# Pairing a minibinder with a strand of a DUF6036 protein

This site on a bacterial DUF6036 domain-containing protein posed a mixed chemical problem. A β-strand offered backbone groups for hydrogen bonding, while the surface around it combined aromatic rings, a loop of mostly small, nonpolar residues, and acidic side chains. A binder had to cover the greasy parts without leaving polar groups stripped of water and unpaired.

Target sequence: MKLDKDFQDLLSVFNAHNVRYLVVGGMAFSFHAEPRGTKDADVWIEASRENGRAVYQALAEYGAPIAGIDPDEFLDGKTFFQFGVAPNRVDIMQAIEAVEFSEAWPRRQEGRSADGVSFHVISKEDLIVNKSAVGRLQDLADVERLRDFDD

Starting 64-residue minibinder: MLEELIEEAEKLIEELSKKKEFKKPGIPYPVGAYEDEDGNTYTVSVQWSKKLKEFQLTIKKKLK

Predicted starting complex, target first:
Amino acid sequence: MKLDKDFQDLLSVFNAHNVRYLVVGGMAFSFHAEPRGTKDADVWIEASRENGRAVYQALAEYGAPIAGIDPDEFLDGKTFFQFGVAPNRVDIMQAIEAVEFSEAWPRRQEGRSADGVSFHVISKEDLIVNKSAVGRLQDLADVERLRDFDD
Amino acid sequence: MLEELIEEAEKLIEELSKKKEFKKPGIPYPVGAYEDEDGNTYTVSVQWSKKLKEFQLTIKKKLK
């Protein structure tokens, strides 16, 4: 799976800091179904003290634009961050619809980029649950496509 | 509107990019805030990214 270089660098730093995260959204769709030319990177993090601190430290080491952000905002379960300028944006989320991180984490899939970077991906089943609950036309179309790749 | 704040942020990036003295990390330049109809708040700022060597938007969305 081909990933943007800067996103691969971010994932590498998250991995080095043992961050608990799941790639979701369009990139997770591309992982489970078929390539789709999305540049949006949606990353769902565990909202816990230990993990939130690891995320903050990893983002600081990576050089993300986080000055002025309270590290405790990465563990409150309520704050979403988006970094970057189109077309290379990264969304850091602490919650998604209909799925709990504690349940999704043990079901995670492992991806590997074309350049050899490993990453954690939401399971196909959890992605279906999430998109079904969001319920926008594109999300429901994605659900139908995801089911075509289940066997 | 959030889109108007993003447009303002892009203009600010253009201005800040003209001078080397602004190209350093650790300095957030606030642009504004917006509250959507569900009560969620968005805060938009601009900062230099040392990693990418460019100014970038930081958007914070806080659920109600």

All structures and binding outcomes here were computed predictions, not measurements.

In the starting model, the binder's third strand and tail paired with the backbone of target Gly84, Gln82, Phe80 and Lys78. Its second strand lay against the target loop from Gly63 to Ala67. Substitutions were always in the binder, and each variant was built on and compared with the parent, the best design up to that point.

## The second strand and the neighbouring loops

With p.Pro28Ser, p.Gln47Ile and p.Leu57Ile, the complex was predicted to form about as readily, and the parent was kept. Binder Ile47 still lay against target Pro65 and Ala67 but lacked glutamine's hydrogen bonds, and binder Ile57 lost its pairing with target Gly84. New hydrogen bonds from binder Gln56 and Lys60 may have compensated.

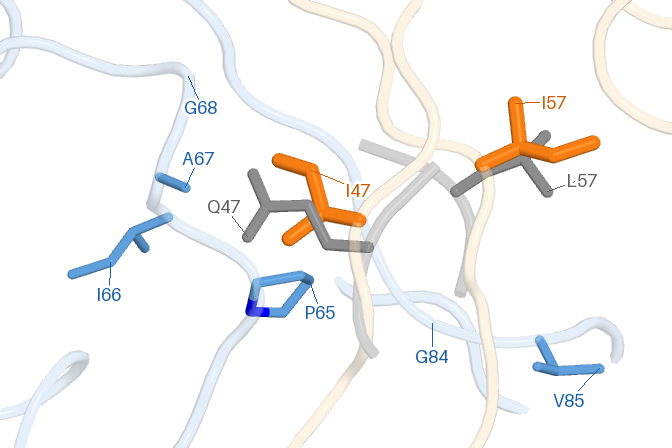
The p.Gln47Ile and p.Leu57Ile sites with target Pro65 to Gly68, Gly84 and Val85, showing old side chains in gray, new ones in orange and target residues in blue. Throughout, dashed lines are the polar contacts of just the one model drawn; the text counts only contacts that most of the models share.

Edited by p.Leu52Lys, the binder was expected to bind far more strongly, and this variant became the parent. Leucine had simply rested against target Asp6, whereas lysine formed a salt bridge with it and lay against target Tyr62. Giving the carboxylate a cationic partner probably explained the gain, although binder Lys51 also switched from target Asp9 to the backbone of target Glu61.

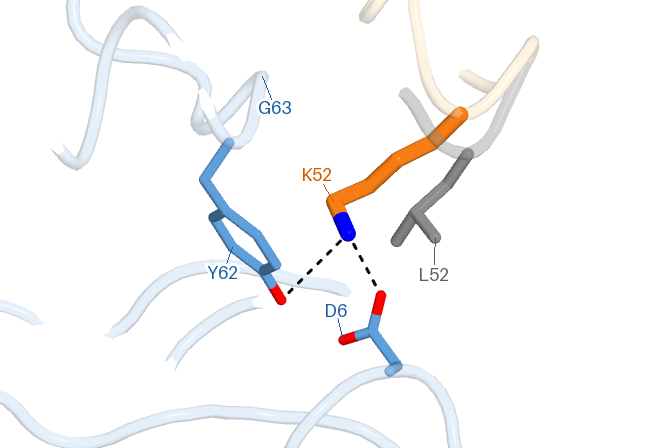
The p.Leu52Lys site with target Asp6, Tyr62 and Gly63.

Predicted binding with p.Phe22Lys, p.Pro28Ser and p.Gly32Tyr worsened sharply. None of these positions had a firm target contact before or after, yet binder Gln47, Ser49 and Lys51 lost hydrogen bonding to the target backbone. A disturbance of the binder's own fold was plausible, but could not be traced to one substitution.

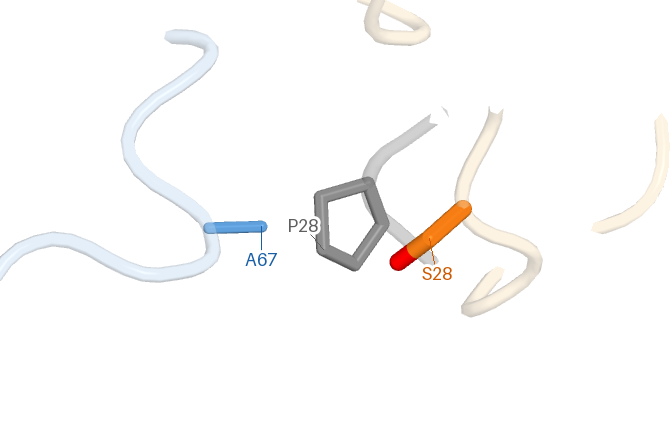
The p.Pro28Ser site with target Ala67.

Together, p.Pro28Val, p.Ser49Val and p.Ile59Val were predicted to enhance affinity, and all were carried forward. Binder Val28 settled against target Ala67, which proline had only grazed. Binder Val49 traded serine's hydrogen bond to target Gly63 for packing against target Gly63 and Pro65, while position 59 kept its contacts. Better nonpolar coverage of the loop was a likely reason, though no substitution was tested alone.

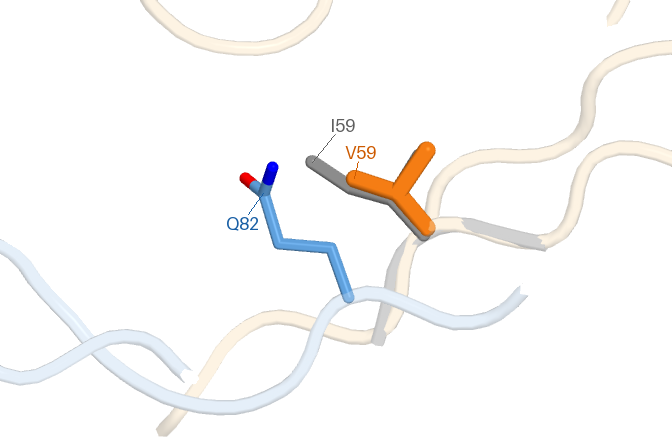
The p.Ile59Val site with target Gln82.

## The turn facing target Asp6

Against this parent, modelled binding with p.Val28Ser, p.Lys52Tyr and p.Leu57Val was far weaker. Binder Tyr52 hydrogen-bonded to target Asp6 and Tyr62 but could not keep the salt bridge, and binder Ser28 only brushed target Ala67. Binder Val57 preserved the strand pairing, so the lost charge and looser loop packing were the more obvious suspects.

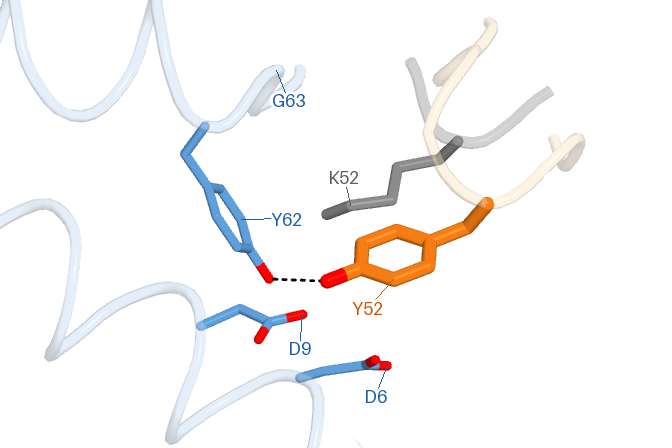
The p.Lys52Tyr site with target Asp6, Asp9, Tyr62 and Gly63.

Carrying p.Lys52Met alone, the modelled complex appeared less stable than the parent. Methionine, similarly long and flexible, still reached target Tyr62, but lost the salt bridge to target Asp6 and the hydrogen bond to that tyrosine's backbone. Nearby packing loosened too, suggesting that lysine's ammonium group helped seat the whole turn.

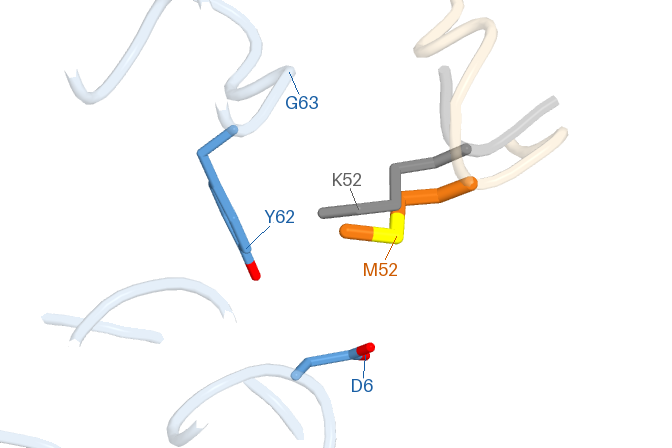
The p.Lys52Met site with target Asp6, Tyr62 and Gly63.

## Across the hairpin

After p.Val59Leu, the complex was expected to form about as readily, and valine stayed. Leucine gave up packing against target Gln82 but held the backbone hydrogen bond to it, apparently the more important contact here.

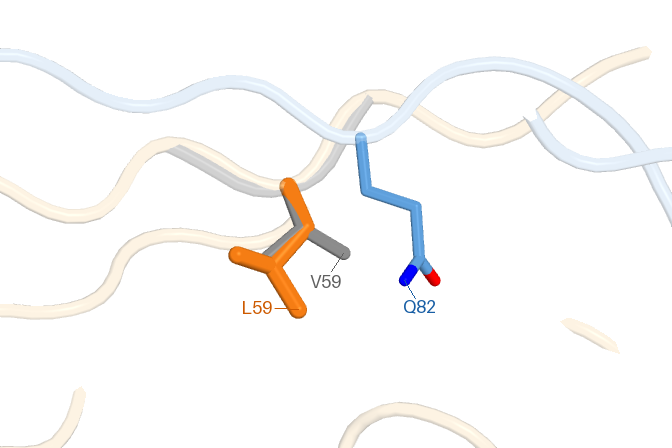
The p.Val59Leu site with target Gln82.

With p.Gln47Thr, the binder was predicted to bind less strongly. Glutamine's amide had hydrogen-bonded to the backbone of target Pro65, Ile66 and Ala67, whereas threonine merely leaned on the alanine. Although polar, it was probably too short to reach the same peptide groups.

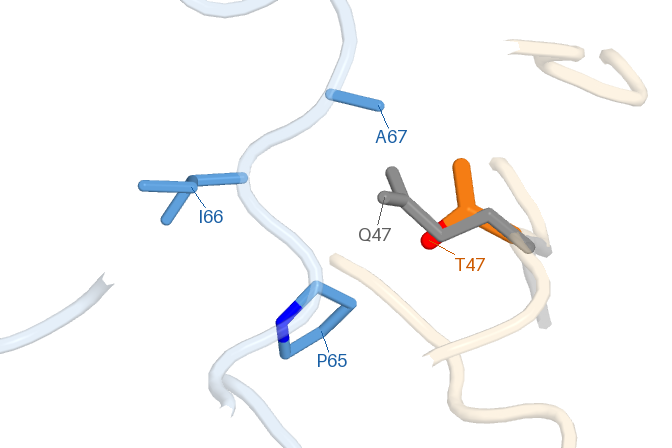
The p.Gln47Thr site with target Pro65, Ile66 and Ala67.

Computed binding with p.Val28Ile, p.Gln56Trp and p.Leu57Ile worsened. Both isoleucines kept their predecessors' contacts, and binder Trp56 added target Tyr62 and Phe83 to those glutamine had made. However, binder Gln47, Val49 and Lys51 each lost some packing, as though the indole had been accommodated at their expense.

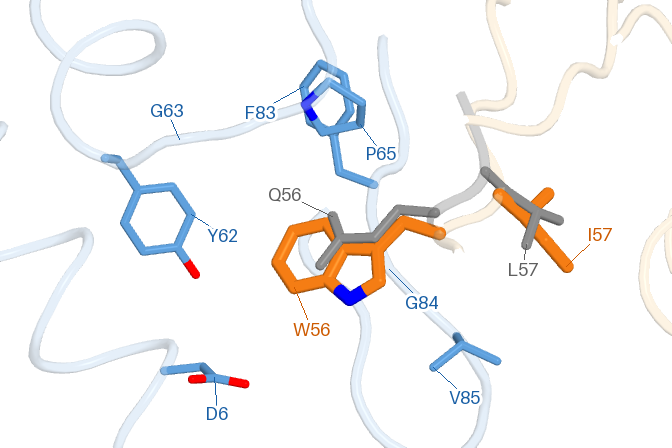
The p.Gln56Trp and p.Leu57Ile sites with target residues including Tyr62, Pro65, Phe83 and Gly84.

Compared with the parent, p.Lys51Leu was predicted to roughly preserve affinity, and it was not adopted. Leucine stayed against target Gly63 but lost lysine's hydrogen bond and packing with target Glu61. Unlike its neighbour at 52, this binder position seemed to have little need for a charge.

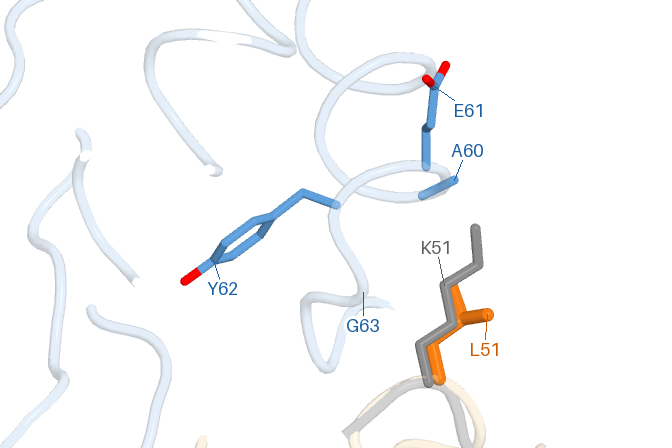
The p.Lys51Leu site with target Ala60, Glu61, Tyr62 and Gly63.

Set against the parent, p.Val49Ile, p.Phe55Tyr and p.Leu63Tyr gave about equivalent predicted binding and were not kept. Binder Ile49 covered the same residues as valine, and binder Tyr55 remained at the fringe of target Val85. Binder Tyr63 held target Lys78 but left target Phe80, where new packing from binder Lys61 may have made up the difference.

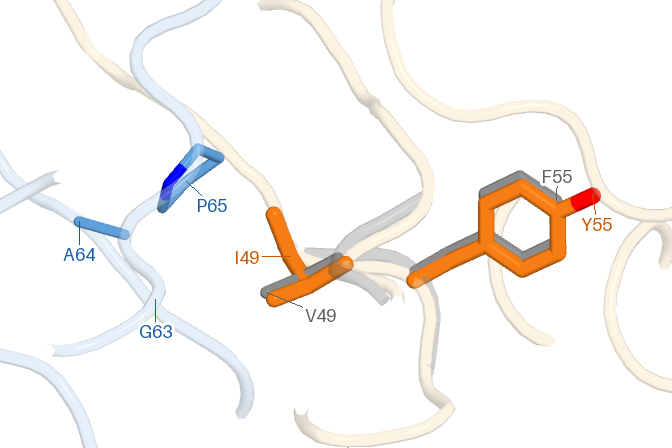
The p.Val49Ile and p.Phe55Tyr sites with target Gly63, Ala64 and Pro65.

## The paired strand and its flanks

Carrying p.Glu10Leu, p.Gly26Leu and p.Lys60Gln, the computed complex appeared far less stable. Binder position 10 lost its salt bridge to target Arg89, while position 60 exchanged its bridge to target Glu73 for a hydrogen bond and left target Thr79. Binder position 26 remained peripheral. The lost ion pairs were a plausible cause, though replacing a loop glycine could also have strained the binder.

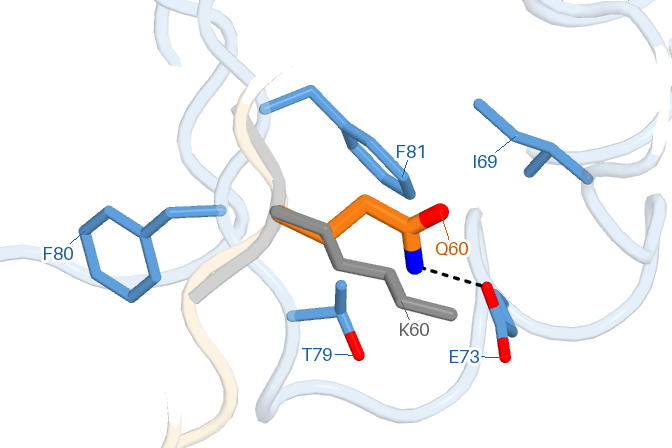
The p.Lys60Gln site with target Ile69, Glu73 and Thr79 to Phe81.

With p.Ile13Val, p.Gln47Ile and p.Val59Ile, the complex was predicted to form less readily. Binder position 13 had no lasting target contact and position 59 kept its own, but binder Ile47 again lacked the hydrogen bonds to the target loop. That loss may have mattered more here, without the new bonds seen in the first variant.

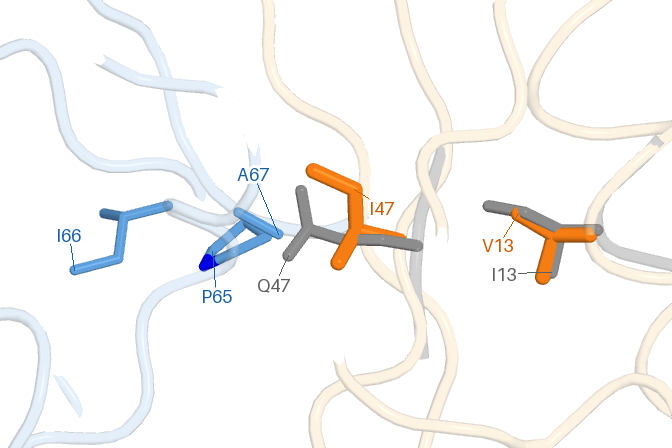
The p.Gln47Ile and p.Ile13Val sites with target Pro65, Ile66 and Ala67.

Edited by p.Lys61Arg, the binder was expected to bind about as strongly, and lysine stayed. Both residues met target Phe80 through a main-chain hydrogen bond, which exchanging one long cation for another left intact.

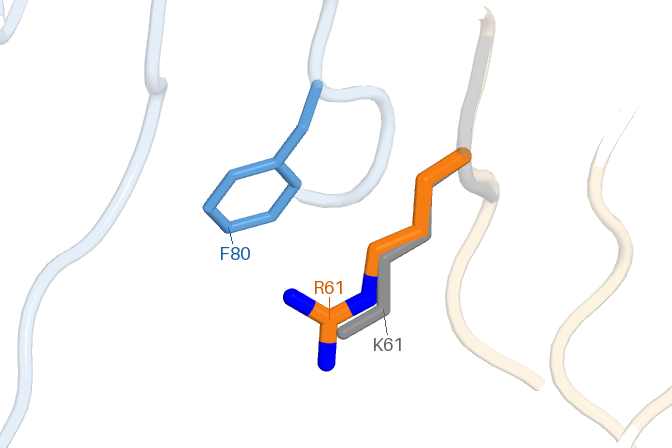
The p.Lys61Arg site with target Phe80.

Modelled binding with p.Phe55Val, p.Leu57Trp and p.Leu63Gln worsened greatly. Binder Trp57 kept its backbone pairing and added packing against target Gln82, Phe83, Gly84 and Arg89, while binder Gln63 lost packing against target Lys78. Binder position 55 hardly met the target in either form. These contacts did not readily explain so large a drop.

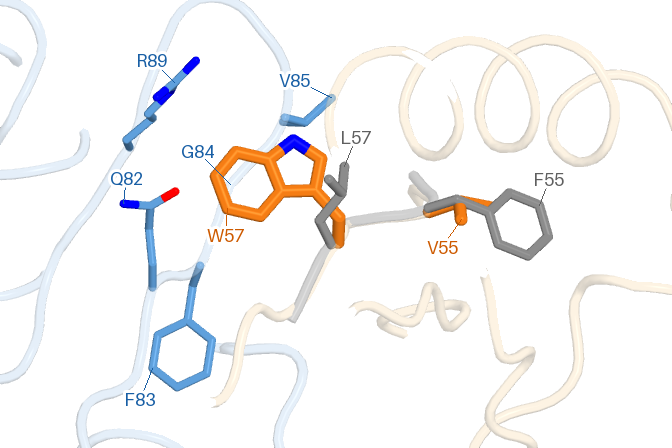
The p.Leu57Trp and p.Phe55Val sites with target Gln82 to Val85 and Arg89.

On its own, p.Phe55Glu was predicted to reduce affinity severely, and the variant could not be placed reliably on the target, leaving its contacts unknown. Phenylalanine had only skimmed target Val85, so its ring may instead have supported the binder's fold. That would fit the earlier variants with tyrosine and valine there.

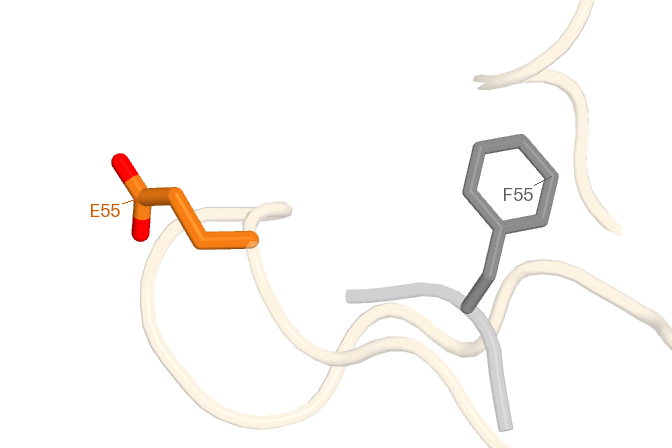
The p.Phe55Glu variant laid onto the parent's pose, with no target residue near enough to draw.

Relative to the parent, predicted binding with p.Gln47Asn, p.Lys60Arg and p.Lys62Gln was far weaker. Binder Arg60 kept the salt bridge to target Glu73, though not the contact with target Thr79. The shorter binder Asn47 made no hydrogen bonds to the target loop, and neutral binder Gln62 lost the bridge to target Asp76. These losses may have added up.

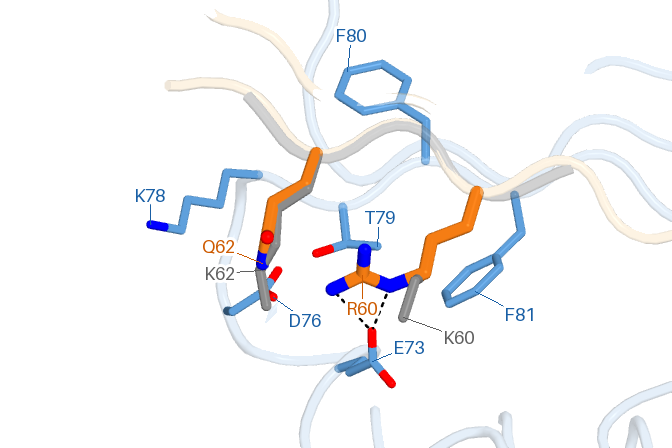
The p.Lys60Arg and p.Lys62Gln sites with target Glu73, Asp76 and Lys78 to Phe81.

## Around the hairpin tip

Carrying p.Gln56Tyr, the modelled complex appeared far less stable. Glutamine had touched both target Pro65 and Gly84, but tyrosine kept only the proline, and binder Thr58 lost its hydrogen bond to that residue's backbone. As in the tryptophan variant, a rigid ring here seemed to unsettle its neighbours.

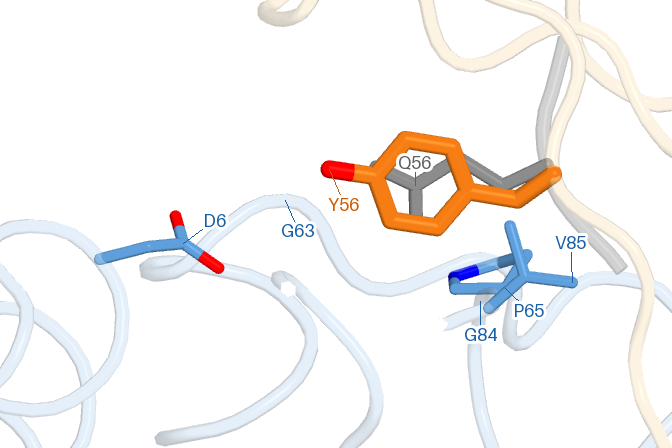
The p.Gln56Tyr site with target Asp6, Gly63, Pro65, Gly84 and Val85.

After p.Lys52Glu, the complex was expected to form less readily. Glutamate put a negative charge beside target Asp6, presumably turning attraction into repulsion, and lost contact with target Tyr62. Binder Val49 and Lys51 shed packing just as they had with methionine.

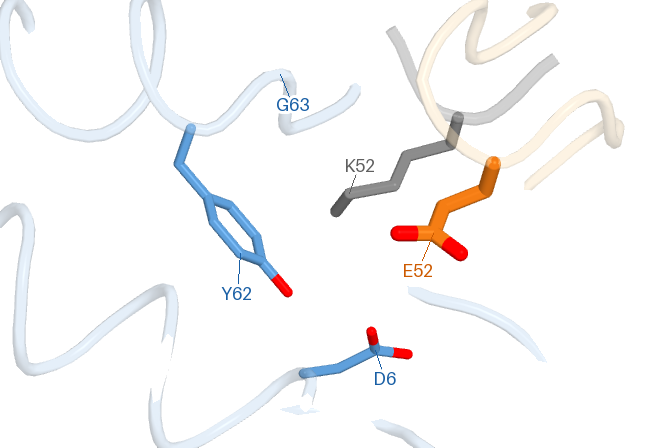
The p.Lys52Glu site with target Asp6, Tyr62 and Gly63.

## The interface as a whole

The best design carried p.Pro28Val, p.Ser49Val, p.Leu52Lys and p.Ile59Val. It was predicted to bind far better than the starting design, with a confidently modelled interface.

Final sequence: MLEELIEEAEKLIEELSKKKEFKKPGIVYPVGAYEDEDGNTYTVSVQWVKKKKEFQLTVKKKLK

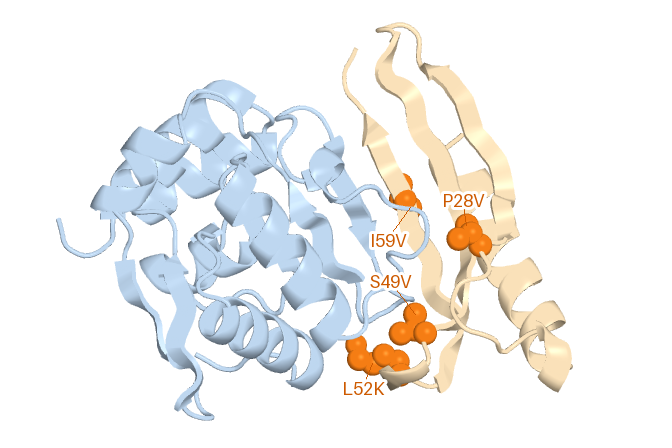
The final complex, with the target in pale blue, the binder in pale orange and side chains that differ from the start as orange spheres.

The predictions favored a binder that paired its backbone with the target at positions 57, 59, 61 and 63, and met the surrounding charges with opposite ones. The clearest preference was for binder Lys52 beside target Asp6. Binder Lys60, Lys62 and Glu10, facing target Glu73, Asp76 and Arg89 respectively, also seemed worth keeping, although they were changed only in combinations.

At the target loop, the models favored the long amide of binder Gln47 for backbone hydrogen bonding, alongside binder Thr58 and compact nonpolar residues at binder positions 28 and 49. They also favored glutamine at binder position 56 and an aromatic ring at 55, while 51, 59 and 61 tolerated the single substitutions tried. The binder changes to avoid, on these predictions, were a neutral or acidic residue at 52, a shorter side chain at 47, a bulky ring at 56 and an acid at 55.